Student: The target is the anti-sigma factor antagonist from Clostridia.

Its sequence: MLNIEKITEDGVLTVLLDGKLDTGTTPELSAAVENDAETAEKIIIDMENLKYISSAGLRLLLSLHKKMMPKEGLIIKNVNETNMEIFEFTGFADILNIE

The starting nanobody: QVQLQESGGGLVQAGGSLRLSCAASERTEDLGIMGWFRQGPGKEREFAAAIRVILGRTYYADSVKGRFTISRDNDKNTVYLQMNSLKPDDTAVYYCAATDDLIVPYIGNEEEYEYWGQGTQVTVSS

The predicted pose of the binder on its target:
Amino acid sequence: MLNIEKITEDGVLTVLLDGKLDTGTTPELSAAVENDAETAEKIIIDMENLKYISSAGLRLLLSLHKKMMPKEGLIIKNVNETNMEIFEFTGFADILNIE
Amino acid sequence: QVQLQESGGGLVQAGGSLRLSCAASERTEDLGIMGWFRQGPGKEREFAAAIRVILGRTYYADSVKGRFTISRDNDKNTVYLQMNSLKPDDTAVYYCAATDDLIVPYIGNEEEYEYWGQGTQVTVSS
Repeated sequence: MLNIEKITEDGVLTVLLDGKLDTGTTPELSAAVENDAETAEKIIIDMENLKYISSAGLRLLLSLHKKMMPKEGLIIKNVNETNMEIFEFTGFADILNIE
Repeated sequence: QVQLQESGGGLVQAGGSLRLSCAASERTEDLGIMGWFRQGPGKEREFAAAIRVILGRTYYADSVKGRFTISRDNDKNTVYLQMNSLKPDDTAVYYCAATDDLIVPYIGNEEEYEYWGQGTQVTVSS
């Protein structure tokens, strides 16, 4: 289960995630941000309430990272210990901008 | 369905070198992890080397560290295994394997790999 809240202000899309980003929920996030990502200059993903991220979720974050590279970028915030270990284990901590 | 095709096997004298290739039918970035396993005469199949294709991290079995080098060419959807200082004990069928799962706790565990090639024979004579 994943709850997605979006806030758009001055070209910045902030996305608040609550639950799990896995094979079943990743399409929901992809669909939820598809149009906003085209017009946003920066995307902030707040993972404070995200319990877990899977391979499908990682691939979506990579896709968003690449899409935002010519703009102001993708920023990941408030990563819990479990998900930070996943980012570090997989090497994604080396590419993603994590605050 | 991902298809993997190995090439480069053959007969070589001890101390020699061979380079194996594994061509994938899909983009290697979409696979995520690619590796090599080998099965010698009368032995169980064992891990040799693997690479996380997106960022290029490499992993080796202790028995091949320092002698084998795994690398990738994403433009050709191909992974290579450079085998140097070959020994008779390196004689085996070498299998290319891949998975699209990025979160793999034991990269040397063959059960983590979904796609397998047919294998290529490497024979090292004394």

Every structure and binding outcome discussed here is a computational prediction, not a measurement.

Numbering each chain sequentially, what happens on mutating the binder's aspartate 101 to alanine?

Tutor: It is a far poorer predicted binder. Asp101, in CDR3, hydrogen-bonds to target Ser55. Alanine's methyl group cannot, and no reliable complex emerges, which suggests that this bond helps seat the loop. The starting design remains our template, the best so far.

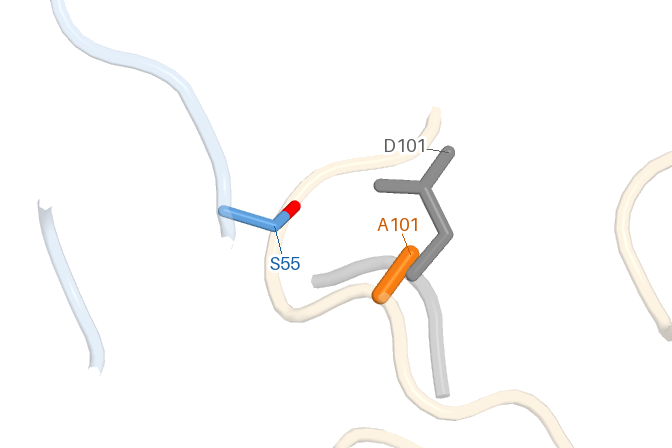
Aspartate 101 to alanine beside target Ser55, with the old side chain gray, the new one orange and the target blue. Throughout, dashed lines are the polar contacts of just the one model drawn; only those that persist from model to model count as bonds in the text.

Student: What about proline 105 to arginine, also in CDR3?

Tutor: That is predicted to boost binding, and it becomes the template. Proline only grazes target Phe89, whereas the long, positive arginine rests against that ring and forms a salt bridge with target Glu85. Binder Arg52 also gains a hydrogen bond to Phe89's backbone, and binder Ile103 now packs against the same residue.

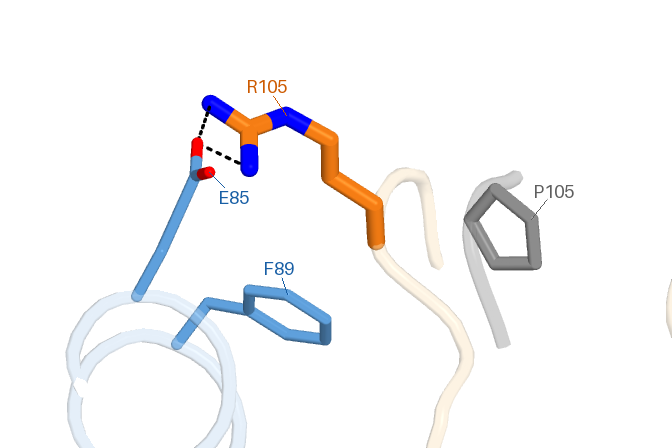
Proline 105 to arginine, with target Glu85 and Phe89.

Student: Suppose we combine aspartate 30 to asparagine, glycine 32 to tryptophan, leucine 55 to alanine and leucine 102 to tyrosine.

Tutor: The predicted loss is large, with no dependable placement on the target. In the template, binder Leu102 nestles among target Ser55, Leu58, Arg59 and Phe92, while binder Leu55 covers target Gly91, Phe92 and Ile95. Disturbing that packing while adding bulk to CDR1 may be too much, but no single mutation can be blamed.

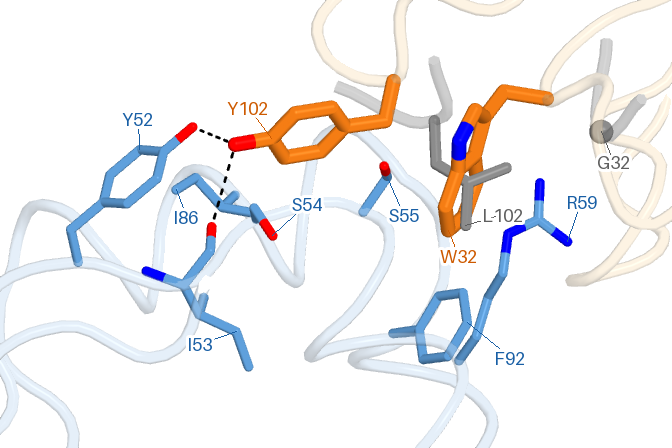
Leucine 102 to tyrosine and glycine 32 to tryptophan, with target residues including Ser55, Arg59 and Phe92.

Student: And leucine 102 to phenylalanine alone?

Tutor: In this template it is far inferior by the score. The ring keeps leucine's partners, but backbone hydrogen bonds disappear between binder Glu29 and target Arg59, and between binder Arg57 and target Phe89. The larger side chain may shift the neighbouring loops.

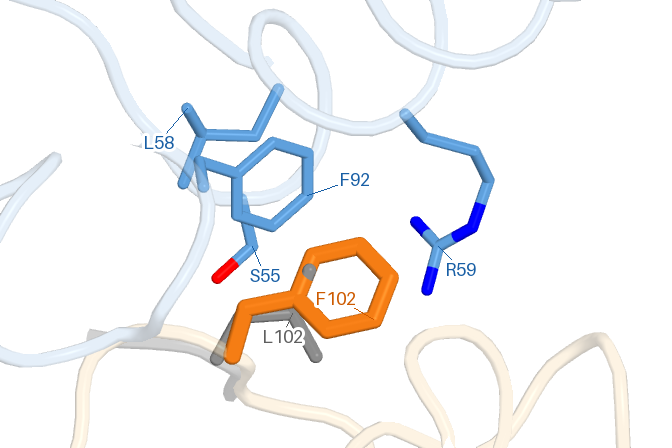
Leucine 102 to phenylalanine among target Ser55, Leu58, Arg59 and Phe92.

Student: In CDR2, how do arginine 52 to glutamine and leucine 55 to methionine fare?

Tutor: They are predicted to diminish binding sharply. Methionine preserves leucine's packing. Glutamine still lies against target Thr90 but loses the hydrogen bond to target Phe89's backbone, and binder Arg105 lets go of target Glu85 and Phe89. That points toward position 52, without isolating it.

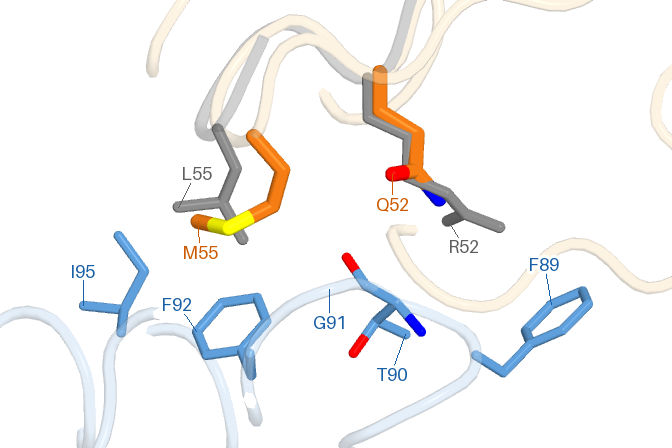
Leucine 55 to methionine and arginine 52 to glutamine, with target Phe89 through Phe92 and Ile95.

Student: Take aspartate 30 to glutamate, glycine 32 to tyrosine, leucine 102 to tyrosine and isoleucine 103 to leucine.

Tutor: That design is a much poorer predicted binder. Binder Tyr32 gains a hydrogen bond to target Thr90's backbone, and Leu103 gains a backbone bond to target Ser55. However, position 103 loses its packing with target Leu58 and Ile86, and the bonds lost with Phe102 vanish again. New hydrogen bonds need not mean a better interface.

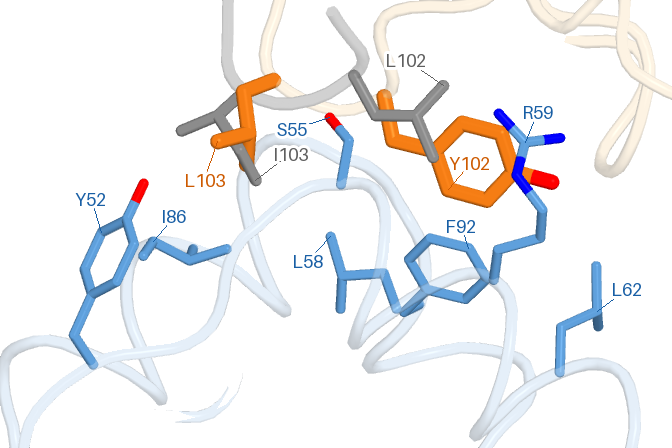
Isoleucine 103 to leucine and leucine 102 to tyrosine, with target residues including Leu58, Ile86 and Phe92.

Student: What comes of aspartate 30 to arginine, leucine 55 to isoleucine, leucine 102 to isoleucine and arginine 105 to histidine?

Tutor: A large predicted loss. Histidine, shorter and mostly uncharged, stays against target Phe89 but drops the salt bridge to target Glu85. Binder Ile55 loses target Phe92, while Ile102 adds target Thr90. The missing salt bridge plausibly contributes.

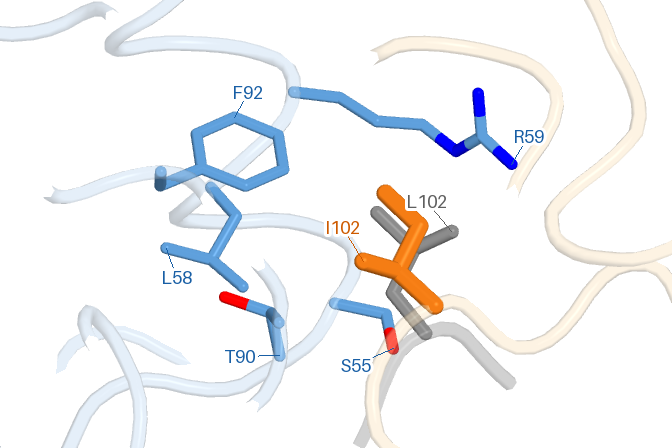
Leucine 102 to isoleucine, with target Ser55, Leu58, Arg59, Thr90 and Phe92.

Student: How about arginine 57 to leucine with aspartate 101 to glutamine?

Tutor: It is inferior by the score. Glutamine keeps the hydrogen bond to target Ser55. In CDR2, Arg57 bonds to the backbone of target Glu88 and Phe89 and pairs with target Asp94, whereas leucine only skims that region. Losing those polar contacts seems the likelier cause.

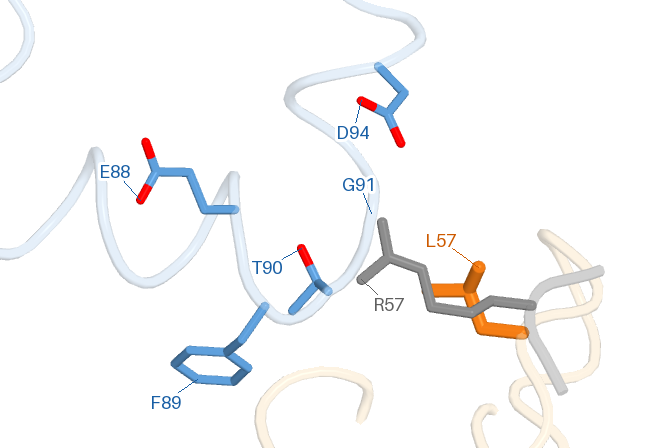
Arginine 57 to leucine, with target Glu88 through Gly91 and Asp94.

Student: What does leucine 102 to serine do?

Tutor: It is predicted to diminish binding. Small, polar serine gives up leucine's packing and merely brushes target Tyr52. Binder Asp100 and Asp101 lose their hydrogen bonds to target Arg59 and Ser55. CDR1's contacts rearrange, with Asp30 trading its backbone bond to Arg59 for a salt bridge, apparently without compensating.

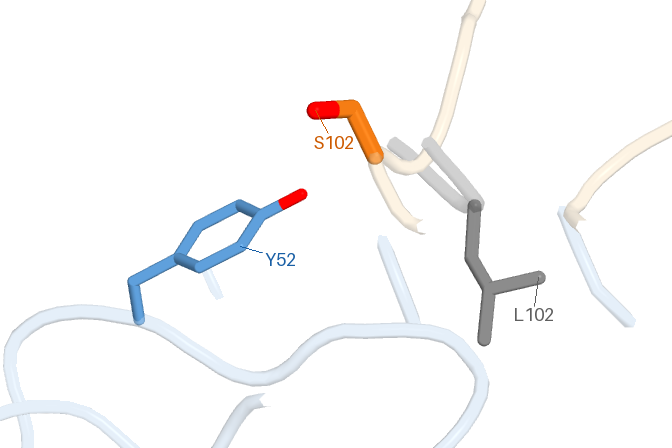
Leucine 102 to serine near target Tyr52, with the old binder laid onto the new pose.

Student: Consider leucine 31 to phenylalanine, arginine 52 to asparagine, isoleucine 103 to phenylalanine and glutamate 110 to proline.

Tutor: Predicted binding falls steeply, and the binder's position is uncertain. In the template, binder Leu31 and Glu110 have little or no target contact, but Arg52 holds target Phe89 and Thr90, and Ile103 fits against target Ser54, Leu58, Ile86 and Phe89. Those replacements are natural suspects, though proline could also distort CDR3.

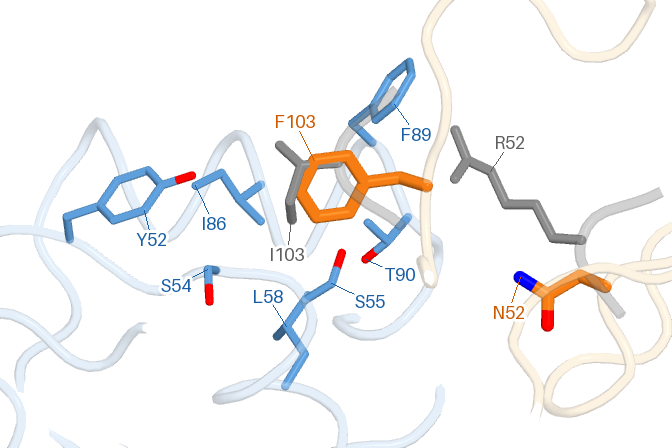
Isoleucine 103 to phenylalanine and arginine 52 to asparagine, with target residues including Ile86, Phe89 and Thr90.

Student: And leucine 102 to isoleucine by itself?

Tutor: It is a poorer predicted binder. Isoleucine keeps the same packing partners and the backbone hydrogen bond to target Ser55, so the contacts do not explain the loss.

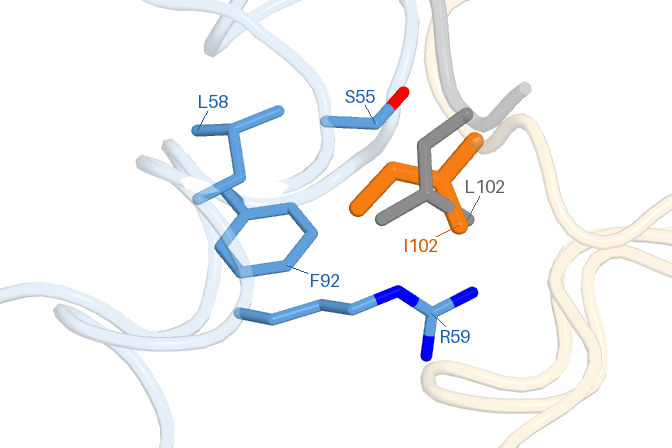
Leucine 102 to isoleucine among target Ser55, Leu58, Arg59 and Phe92.

Student: What of isoleucine 54 to valine, aspartate 101 to asparagine, valine 104 to isoleucine and arginine 105 to lysine?

Tutor: Together they are far inferior by the score, conservative as each looks. Binder positions 54 and 104 remain marginal contacts, and asparagine still bonds to target Ser55. The clearest change is that lysine, despite its charge, misses target Glu85 and scarcely reaches Phe89. Arginine's reach and flat guanidinium group may both matter.

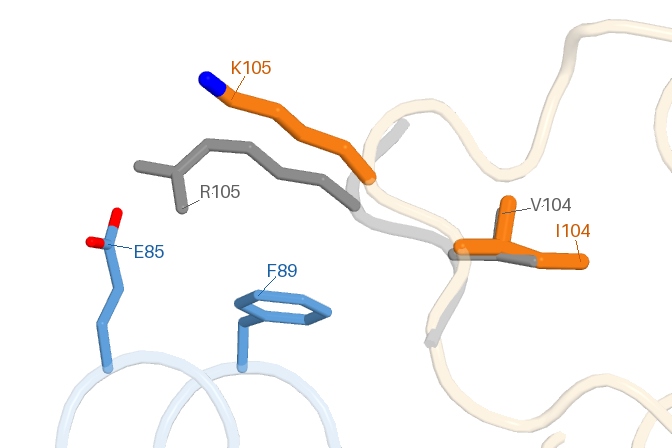
Arginine 105 to lysine and valine 104 to isoleucine, with target Glu85 and Phe89.

Student: How does isoleucine 54 to glutamate go with aspartate 101 to tyrosine?

Tutor: The pair brings a large predicted loss and no trustworthy complex. Binder Ile54 lightly touches target Arg59 and Leu62, so glutamate would put a charge near a hydrophobic side chain. Tyrosine may be too bulky to reproduce aspartate's bond to target Ser55. Either could be responsible.

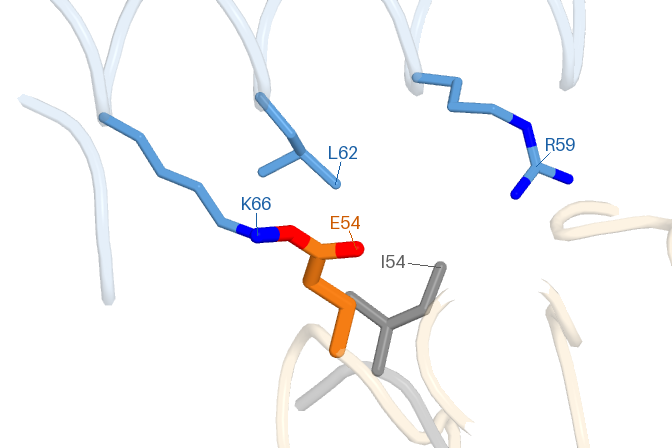
Isoleucine 54 to glutamate, with target Arg59, Leu62 and Lys66.

Student: And arginine 52 to glutamine with leucine 102 to aspartate?

Tutor: This too is a far poorer predicted binder, without a settled orientation. Burying a carboxylate beside target Leu58 and Phe92 is probably costly, and the bond from binder Arg52 to the target backbone is put at risk as well.

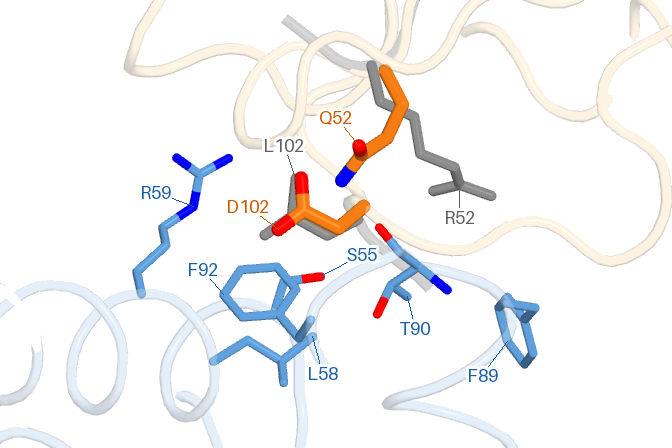
Leucine 102 to aspartate and arginine 52 to glutamine, laid onto the template's pose near target Leu58, Phe89 and Phe92.

Student: What happens with isoleucine 54 to valine and arginine 57 to tyrosine?

Tutor: There is a predicted gain, and both mutations join Arg105 in the template. Valine, like isoleucine, only grazes target Arg59 and Leu62. Tyrosine replaces arginine's backbone bonds and salt bridge with packing against target Gly91 and a hydrogen bond to target Asp94. Glycine's lack of a side chain may let the ring lie close, though neither mutation is tested alone.

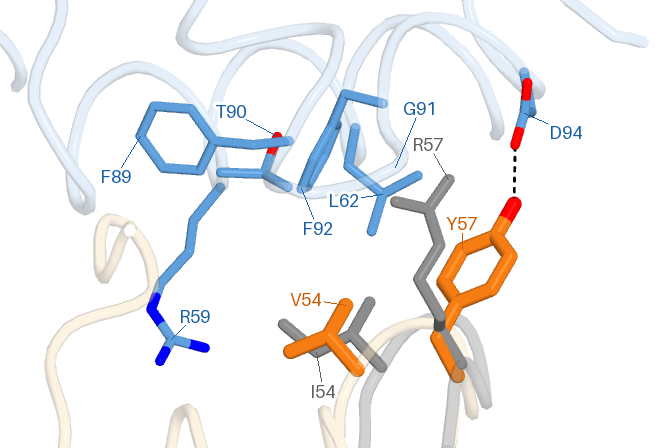
Arginine 57 to tyrosine and isoleucine 54 to valine, with target residues including Leu62, Gly91 and Asp94.

Student: Now take aspartate 30 to isoleucine, the binder's tyrosine 59 to valine, aspartate 100 to leucine and isoleucine 103 to valine.

Tutor: These are predicted to diminish binding greatly. Positions 30 and 100 keep their backbone bonds to target Arg59, and binder position 59 loses only a faint touch on target Phe89. Val103 retains target Ile86 but loses Ser54, Ser55, Leu58 and Phe89. Both the reduced packing and the removal of negative charges near Arg59 could contribute.

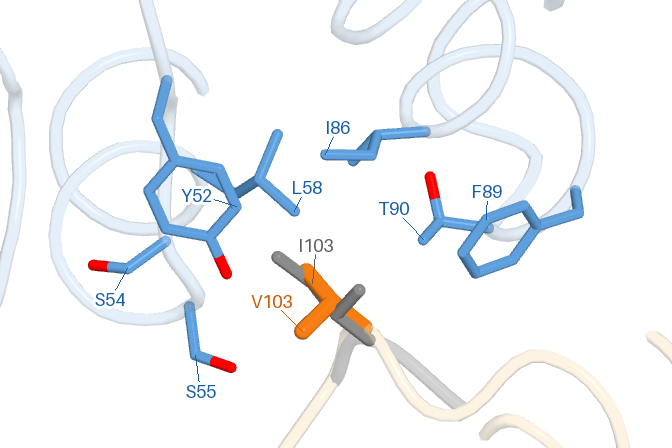
Isoleucine 103 to valine, with target residues including Leu58, Ile86 and Phe89.

Student: What about aspartate 30 to glutamate, leucine 55 to glycine, leucine 102 to phenylalanine and isoleucine 103 to threonine?

Tutor: That design is a better predicted binder and becomes the template. The longer Glu30 keeps its backbone bond to target Arg59 while reaching target Leu62 and forming a salt bridge with target Lys66. Binder Glu29 swaps its backbone bond to Arg59 for a salt bridge, although binder Arg27 brings a like charge close. Phe102 sits against target Leu58, Arg59 and Phe92, and binder Arg52 adds packing with target Phe89. Gly55 gives up leucine's packing, and Thr103 keeps only target Ser55.

Phenylalanine alone at 102 gives a large predicted loss in the earlier template, so context matters. Perhaps the smaller residues at binder positions 55 and 103 let the ring settle, but no mutation can take sole credit.

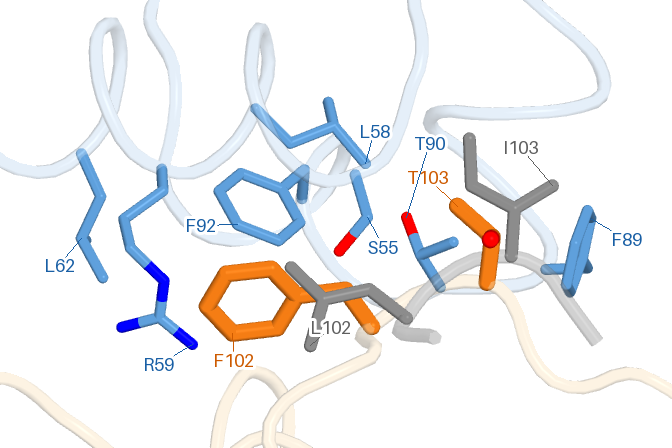
Leucine 102 to phenylalanine and isoleucine 103 to threonine, with target residues including Ser55, Leu58, Arg59 and Phe92.

Student: How does valine 104 to leucine fare?

Tutor: It is about level by the score, so the template keeps valine. Either side chain only brushes target Phe89, suggesting that the extra carbon finds little to grip.

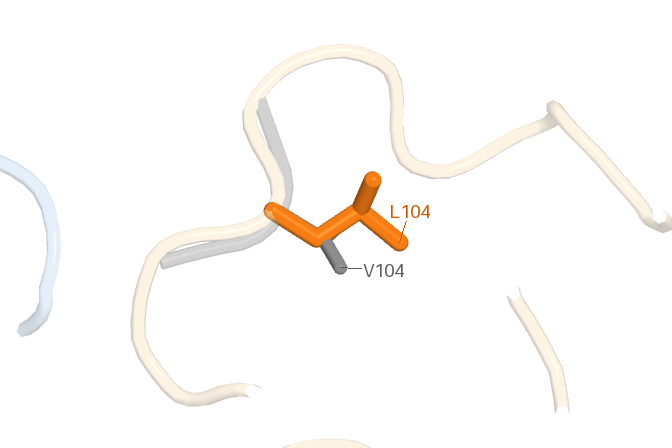
Valine 104 to leucine, with no target residue close enough to be drawn.

Student: And arginine 52 to aspartate?

Tutor: The predicted loss is large, with no convincing complex. Binder Arg52 hydrogen-bonds to target Phe89's backbone and lies against target Phe89 and Thr90. Aspartate is short, negative and unable to donate that bond. As a lone mutation, it is the clearest evidence that this position matters.

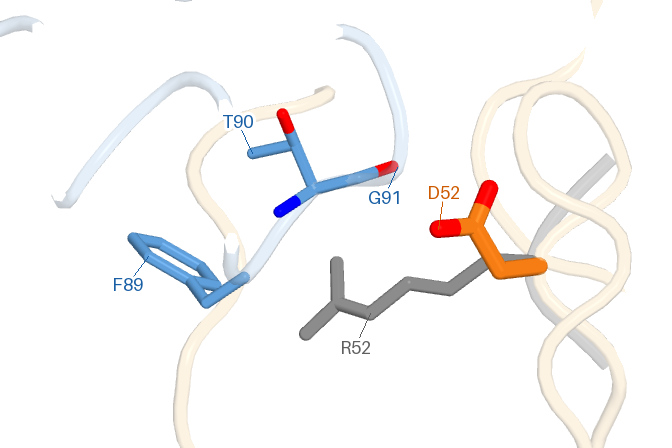
Arginine 52 to aspartate, laid onto the template's pose beside target Phe89, Thr90 and Gly91.

Student: Which design is best overall?

Tutor: The current template, a far better predicted binder than the start, with a confidently modelled interface. Its new residues are Glu30, Val54, Gly55, Tyr57, Phe102, Thr103 and Arg105.

Its sequence: QVQLQESGGGLVQAGGSLRLSCAASERTEELGIMGWFRQGPGKEREFAAAIRVVGGYTYYADSVKGRFTISRDNDKNTVYLQMNSLKPDDTAVYYCAATDDFTVRYIGNEEEYEYWGQGTQVTVSS

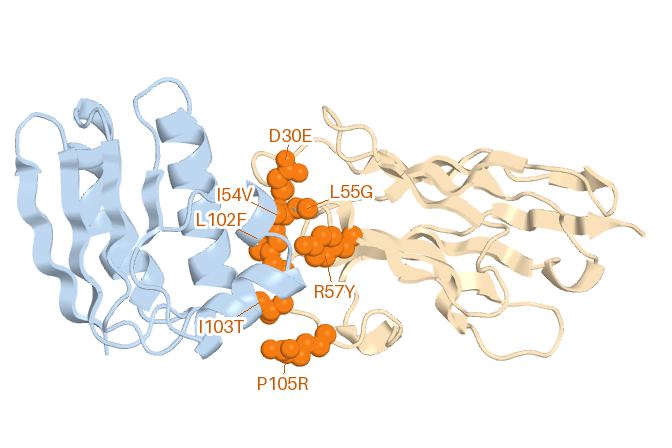
The whole final complex, with the target pale blue, the binder pale orange and side chains that differ from the start as orange spheres.

Student: So what does this target want from a binder?

Tutor: In CDR3, the predictions favor a hydrogen-bonding side chain such as aspartate at 101 for target Ser55, a hydrophobic one at 102 against target Leu58, Arg59 and Phe92, and arginine at 105 for target Glu85 and Phe89. Whether leucine or phenylalanine suits 102 appears to depend on the surrounding residues.

In CDR2, they favor arginine at 52 for target Phe89 and Thr90, along with tyrosine at 57 for target Gly91 and Asp94 and valine at 54, which ends up against target Phe92 and Ile95. In CDR1, glutamates at 29 and 30 complement target Arg59 and Lys66, while binder positions 30 and 100 hold Arg59 through backbone bonds.

They disfavor alanine at 101, serine or isoleucine at 102 and aspartate at 52. Less certainly, because other mutations come with them, they also disfavor tyrosine or aspartate at 102, leucine at 57, and shorter substitutes for the arginines at 52 and 105.